Q: The target is the bacterial large ribosomal subunit protein uL22: MIKQAIAYQKFIRSTPRKLRLVADMVRMLPIPQALTQLEVSRTESAKHIRKVFLQAIANAKVIGLQTESLSTKALIIEEGTTLKRFRAVSRGRAHGILKHTGHIKLILEGNDQPKISSETTVKKGK

The starting binder is a nanobody: DVQLQASGGGSVQAGGSLRLSCVASQNDIKNYLVGWYRQVPGSQRERVALIIAEFIDYAGSVEGRFTISRDNAKNSIYLQMNNLKPEDSAVYYCRAIYARSYWGQGTQVTVSS

Computed backbone of the complex, before any changes:
Amino acid sequence: MIKQAIAYQKFIRSTPRKLRLVADMVRMLPIPQALTQLEVSRTESAKHIRKVFLQAIANAKVIGLQTESLSTKALIIEEGTTLKRFRAVSRGRAHGILKHTGHIKLILEGNDQPKISSETTVKKGK
Amino acid sequence: DVQLQASGGGSVQAGGSLRLSCVASQNDIKNYLVGWYRQVPGSQRERVALIIAEFIDYAGSVEGRFTISRDNAKNSIYLQMNNLKPEDSAVYYCRAIYARSYWGQGTQVTVSS
């Protein structure tokens, strides 16, 4: 049976633009390739997206999806809260600084049953 | 392309132990989904153990007795098999998955009672 596993992380301290650039690189890749690209990218946006992939894989294992059957159904970057920060730049004045955040939603799809197999333990990484 | 070479099979009495090795060549398999499958003649291959990133997945029949690991410096995958039972007798294959699937040639494990 085909089922979905979802990971959704909000208020990521990286801009939606930066997150979308990384998401576009990996959205169409098989998961092992996506994890590789995210690891070698070394950007904060890639680190955040990689963590979301790992969370979604963990969620998939909890609901009994076969790890080798997992594929990316959707990887969506949403606009998060914009934080306003102030810095003193002169006596009696402050300079406004906008800090954009984003949300990362990943939907993985997979099969919960191999055709013929022993029962598979679906929890525990490590 | 990746080439996988499995070894370490053999004959052992029930309750014994074996350690299977699988060496990859031509490409680094550091970030591949990797693991071990086994096949008894007349049956389909079945999953024994898989690693993806930091997650490990065992077949229920082997959990607690088998341990999968990898050594990225040696580009190798291992399966430590303890407390072996006659029903563990099979040809064991290593597998690596990236864009496509690659298989080793298999190594025979025979457990006598």

With each chain numbered sequentially, how does the nanobody sit?

A: Its CDR2 lies against helical target residues Leu35, Leu54, Ile57, Lys61 and Thr67. CDR1 reaches the target's Thr36, Glu39, Thr67 and Glu68, while Tyr98 of CDR3 rests on target Pro32, Gln33 and Thr36. All structures and binding effects here are computed, and none has been tested experimentally.

Q: The first candidate is Tyr32Val, in CDR1, where the tyrosine only grazes target Pro32. What happens?

A: Predicted affinity is much lower, and no reliable pose emerges. So slight a contact does not explain this; the ring may support the binder's own loop.

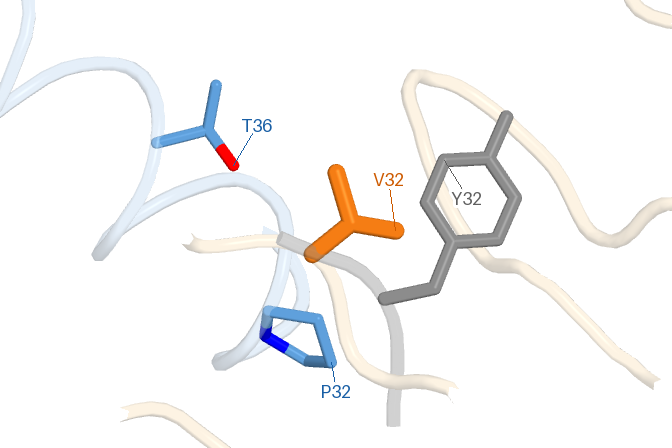
Tyr32Val near target Pro32 and Thr36, with the old side chain gray, the new one orange and target residues blue. Here and below, any dashes link polar atoms that lie close in one sampled model; some don't hold up in repeat predictions, and the text doesn't count them.

Q: Phe55 in CDR2 lies against target Leu54, Ile57, Ala58 and Lys61. What about Phe55Ser?

A: Predicted affinity hardly changes, and the starting design remains the incumbent. The pose shifts, with serine just brushing target Ile57 and Lys61. The ring apparently adds little.

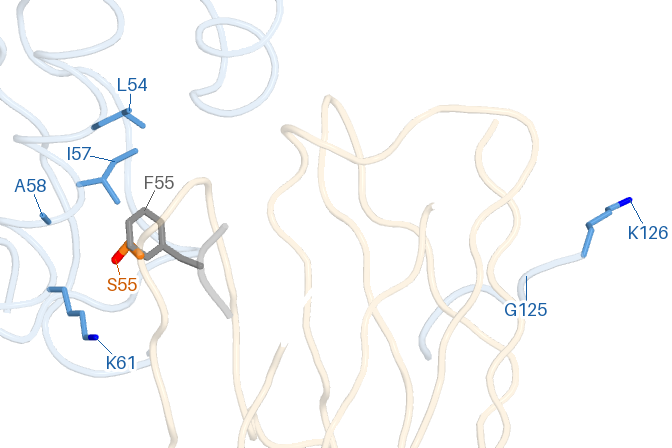
Phe55Ser with target Leu54, Ile57, Ala58 and Lys61.

Q: And Ile52Leu, where the CDR2 isoleucine touches target Leu35, Ile57 and Thr67?

A: This candidate has higher predicted affinity and becomes the incumbent. In a shifted pose, leucine keeps those contacts and adds target Pro32. Branching farther from the backbone probably suits this largely nonpolar patch.

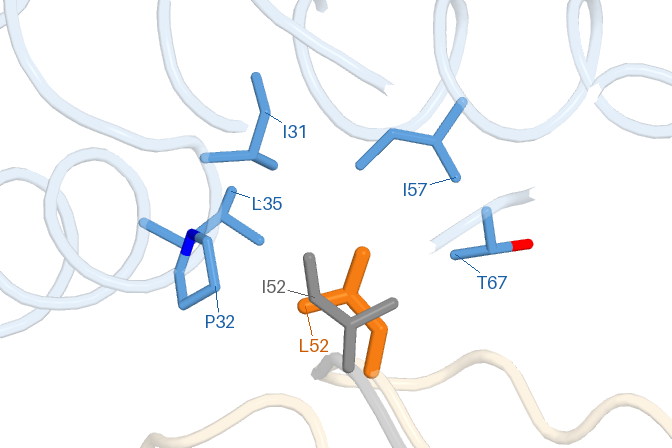
Ile52Leu with target Pro32, Leu35, Ile57 and Thr67.

Q: The incumbent's Asp57, in CDR2, forms a salt bridge with target Lys61 and a hydrogen bond to target Thr67. How does Asp57Gln fare?

A: Predicted affinity is far lower, with no dependable pose. Glutamine is longer and neutral, so it probably cannot reproduce that polar arrangement.

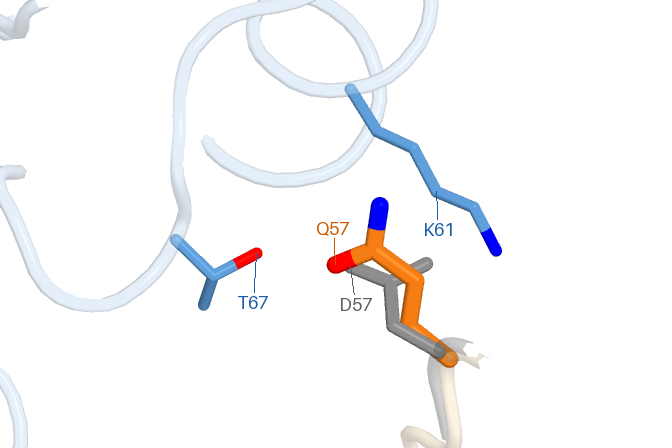
Asp57Gln overlaid on the earlier pose, beside target Lys61 and Thr67.

Q: Leu33 in CDR1 contacts target Thr67 and Glu68. What does Leu33Val do?

A: It lowers predicted affinity. Valine only skims target Pro32 and Thr67, and binder Leu52 and Glu54 lose some packing. The shorter side chain seems to lack the reach.

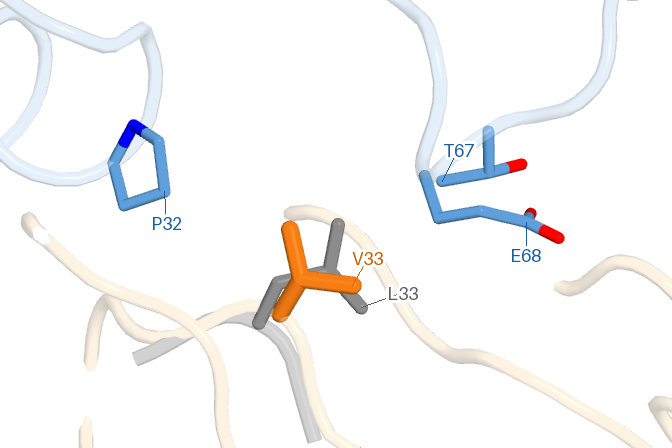
Leu33Val with target Pro32, Thr67 and Glu68.

Q: What if Asp57Ser replaces the aspartate that holds target Lys61 and Thr67?

A: Predicted affinity drops steeply. The binder adopts a different pose, with serine against target Val40. A small polar group without the charge appears insufficient to anchor the loop.

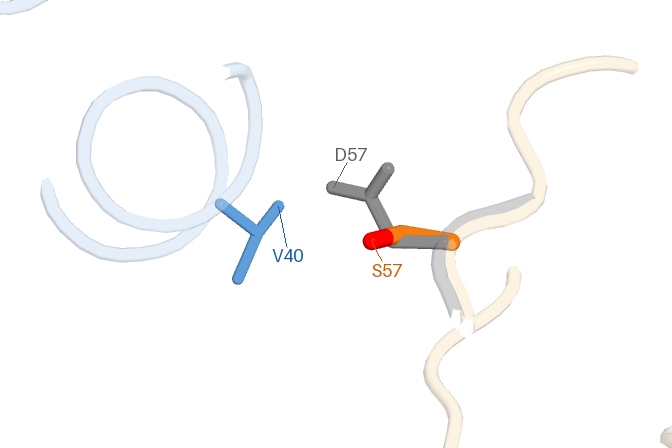
Asp57Ser near target Val40, with the earlier binder overlaid on the new pose.

Q: And Asp57Arg, at that same contact with target Lys61 and Thr67?

A: Much lower predicted affinity results, and the placement is uncertain. Arginine would put a bulky positive group beside the target's lysine. Together, these substitutions suggest a preference for a short, acidic side chain.

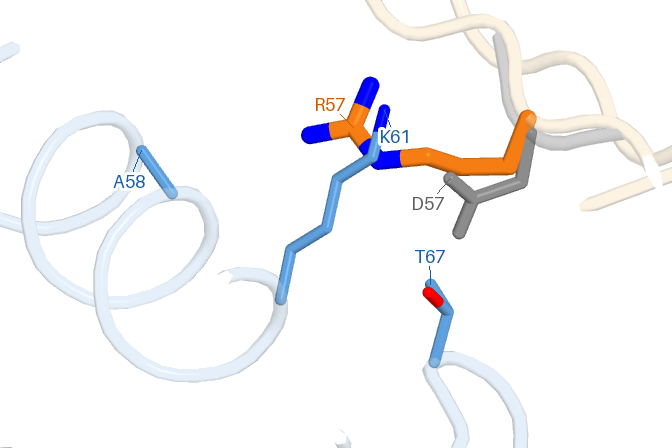
Asp57Arg overlaid on the earlier pose, near target Ala58, Lys61 and Thr67.

Q: Binder Leu52 now sits against target Pro32, Leu35, Ile57 and Thr67. How does Leu52Met compare?

A: Its predicted affinity is far below the incumbent's. Methionine keeps those contacts and adds target Ile31, but framework Arg47 loses its salt bridge to target Glu68. The local packing does not explain the drop, though methionine's flexibility may carry a cost.

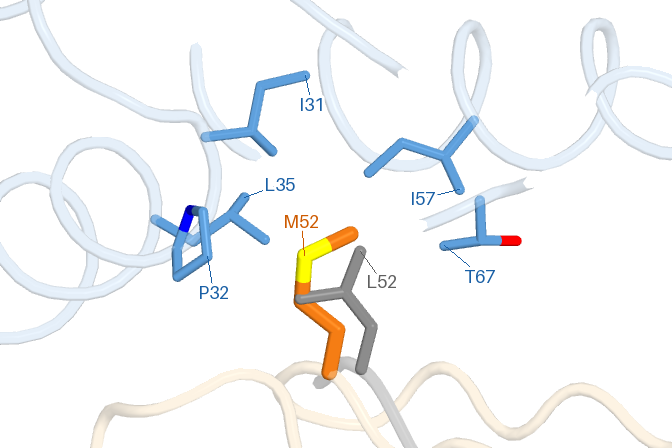
Leu52Met with target Ile31, Pro32, Leu35, Ile57 and Thr67.

Q: Ala53 in CDR2 lightly touches target Leu35, Arg50 and Leu54. What follows from Ala53Asp?

A: Predicted affinity falls sharply, and no trustworthy pose is found. Despite the nearby arginine, placing a charge beside the target's leucines is probably costly.

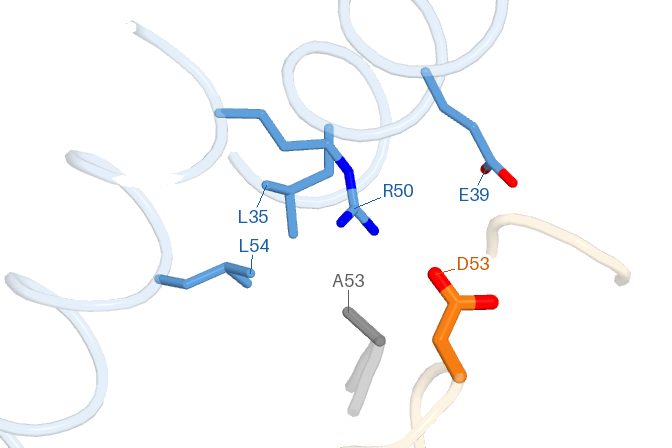
Ala53Asp overlaid on the earlier pose, near target Leu35, Glu39, Arg50 and Leu54.

Q: Its neighbor Glu54 makes a salt bridge with target Arg50 and leans on target Leu54. What about Glu54Ser?

A: This candidate is much lower in predicted affinity. Serine scarcely reaches target Leu54, and binder Leu52 loses contact with target Thr67. Glutamate's charge, length or both may matter.

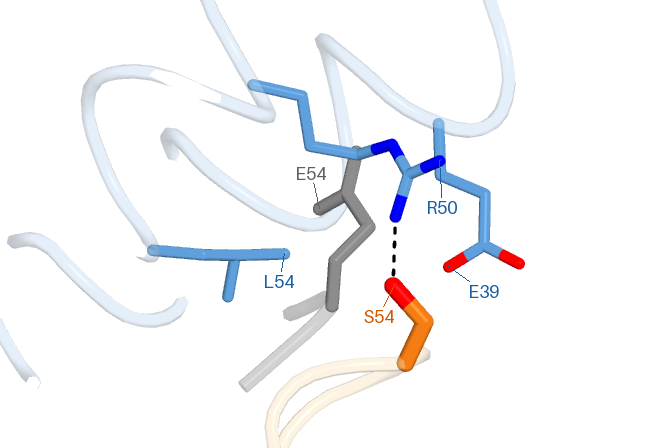
Glu54Ser near target Glu39, Arg50 and Leu54, with the earlier binder overlaid on the new pose.

Q: How does Glu54Met do, replacing the same glutamate against target Arg50 and Leu54?

A: Predicted affinity is again far lower. Methionine only grazes target Leu54, and binder Arg47 loses its salt bridge to target Glu68. Since a long neutral side chain cannot stand in either, charge is the likelier requirement.

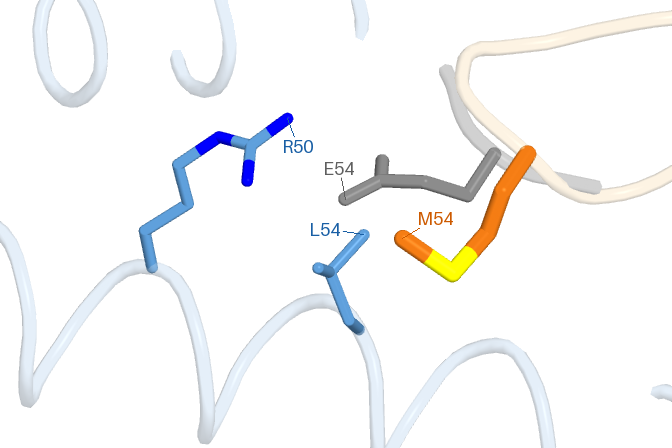
Glu54Met with target Arg50 and Leu54.

Q: Arg95 in CDR3 pairs with target Glu119. What is the effect of Arg95Lys?

A: Predicted affinity is essentially unchanged, so the incumbent stays. Lysine makes no persistent target contact, and binder Glu54 loses its packing on target Leu54. The Glu119 salt bridge seems dispensable.

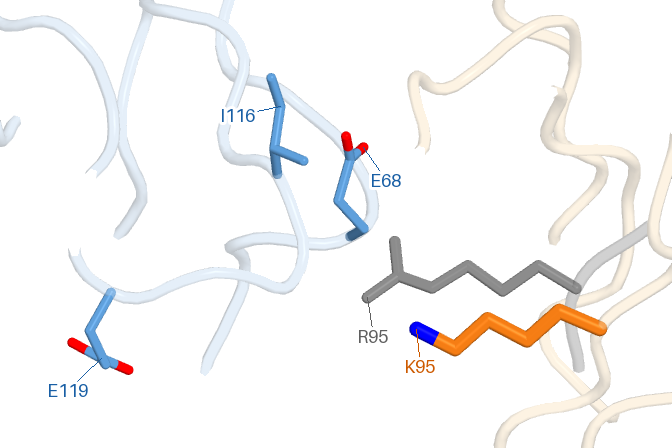
Arg95Lys with target Glu68, Ile116 and Glu119.

Q: Next is Leu50Asn+Ala53Val in CDR2. The leucine rests on target Glu68, and the alanine brushes target Leu35, Arg50 and Leu54. What happens?

A: Predicted affinity is higher, and both substitutions enter the incumbent. Asn50 only grazes target Glu68, while Val53 packs against target Leu54. Binder Asn31 gains packing on target Leu35 and a hydrogen bond to target Arg50, and binder Asp57 bonds to the target's Thr67 backbone. Binder Arg47 loses its salt bridge, and Leu52 and Glu54 lose some packing. Valine plausibly suits the nonpolar surface, but neither substitution can be credited alone.

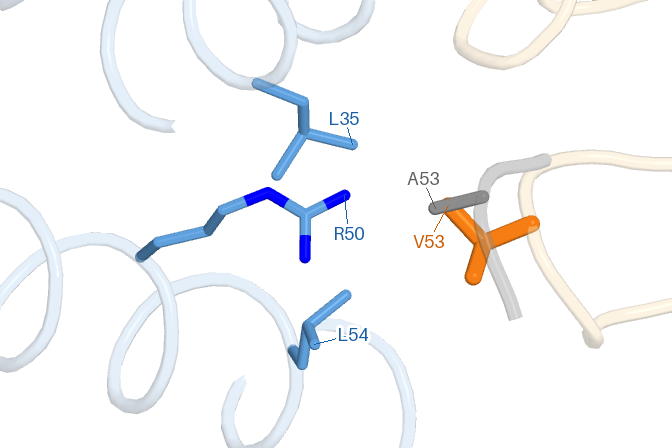
The Ala53Val substitution with target Leu35, Arg50 and Leu54.

Q: Asn31 in CDR1 now touches target Leu35 and Thr36 and hydrogen-bonds to target Glu39 and Arg50. Binder Leu52 contacts target Leu35 and Thr67. What about Asn31Phe+Leu52Ile?

A: The pair gives far lower predicted affinity and no reliable pose. Phenylalanine cannot make asparagine's side-chain hydrogen bonds, and isoleucine reverses an earlier gain. Either or both could be responsible.

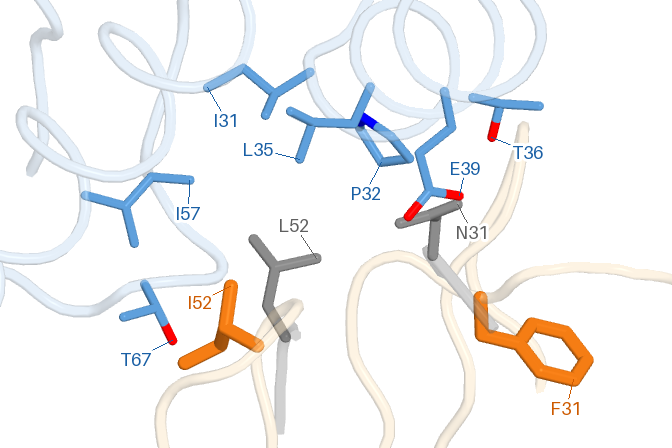
Asn31Phe+Leu52Ile with target Pro32, Leu35, Thr36, Glu39, Ile57 and Thr67.

Q: In the incumbent, Phe55 lies on target Leu54, Ile57 and Ala58. What does Phe55Met bring?

A: Predicted affinity is higher, making this the new incumbent. Methionine settles among target Ile57, Ala60, Lys61, Leu65, Thr67 and Leu70, and binder Asp57 gains packing on target Thr67. Binder Leu33, Arg47 and Leu52 lose contact with target Glu68, Gln66 and Leu35, respectively. The flexible chain probably enters a hydrophobic recess between helix and loop that neither phenylalanine nor serine fills.

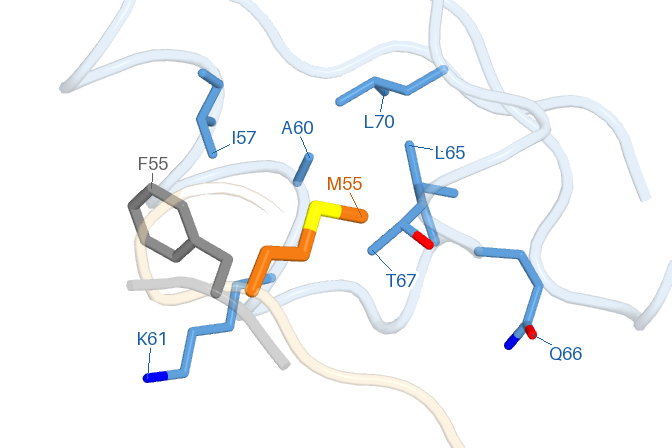
Phe55Met with target Ile57, Ala60, Lys61, Leu65, Thr67 and Leu70.

Q: Binder Leu33 now touches just target Thr67. How does Leu33Phe fare?

A: Predicted affinity comes out lower. The ring reaches target Thr67 and Glu68, and binder Leu52 picks up target Ile31, so the contacts offer no clear explanation. With valine also disfavored, leucine's size and shape may simply fit best.

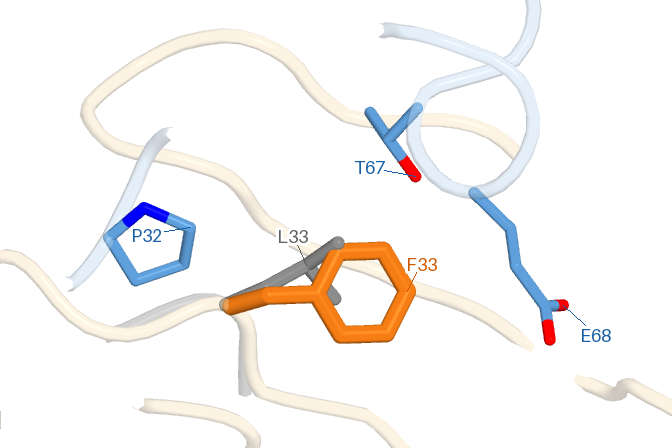
Leu33Phe with target Pro32, Thr67 and Glu68.

Q: Which design is best overall?

A: The one carrying Leu50Asn+Ile52Leu+Ala53Val+Phe55Met, with a confidently modeled interface and much higher predicted affinity than the start.

Its sequence is: DVQLQASGGGSVQAGGSLRLSCVASQNDIKNYLVGWYRQVPGSQRERVANILVEMIDYAGSVEGRFTISRDNAKNSIYLQMNNLKPEDSAVYYCRAIYARSYWGQGTQVTVSS

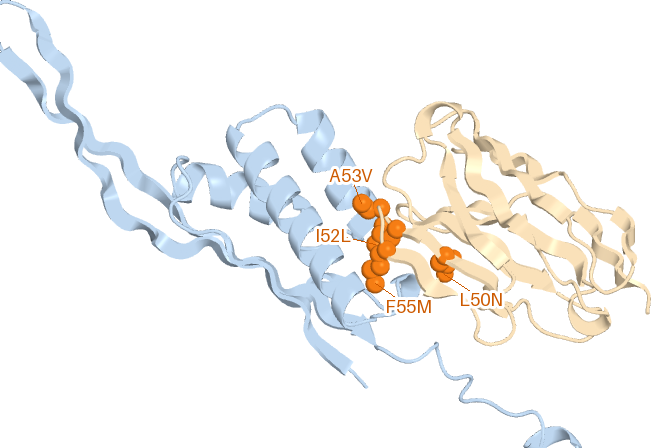
The final complex, with the target pale blue, the binder pale orange and side chains that differ from the start as orange spheres.

Q: What does this target want from a binder?

A: The predictions favor a hydrophobic CDR2 core: leucine at 52 against target Thr67, flexible methionine at 55 reaching target Leu65 and Leu70, and valine at 53 on target Leu54 and Ile57, though valine appears only together with Asn50.

Around that core, they favor keeping binder Asp57 for its hydrogen bonds to target Thr67, along with Glu54, Leu33 and Tyr32. Glu54's final contact is a backbone hydrogen bond to target Lys61, so the evidence for its charge comes from an earlier incumbent. At the rim, binder Lys30 and Asn31 engage target Glu39, Tyr37 and Arg95 engage target Glu68, and Tyr98 covers target Pro32, Gln33 and Thr36, although their individual contributions are unresolved.

The predictions disfavor replacing the acids at binder positions 54 and 57, putting aspartate at 53 or methionine at 52, shrinking Tyr32, and making Leu33 smaller or bulkier. Touching more of the target does not by itself raise predicted affinity.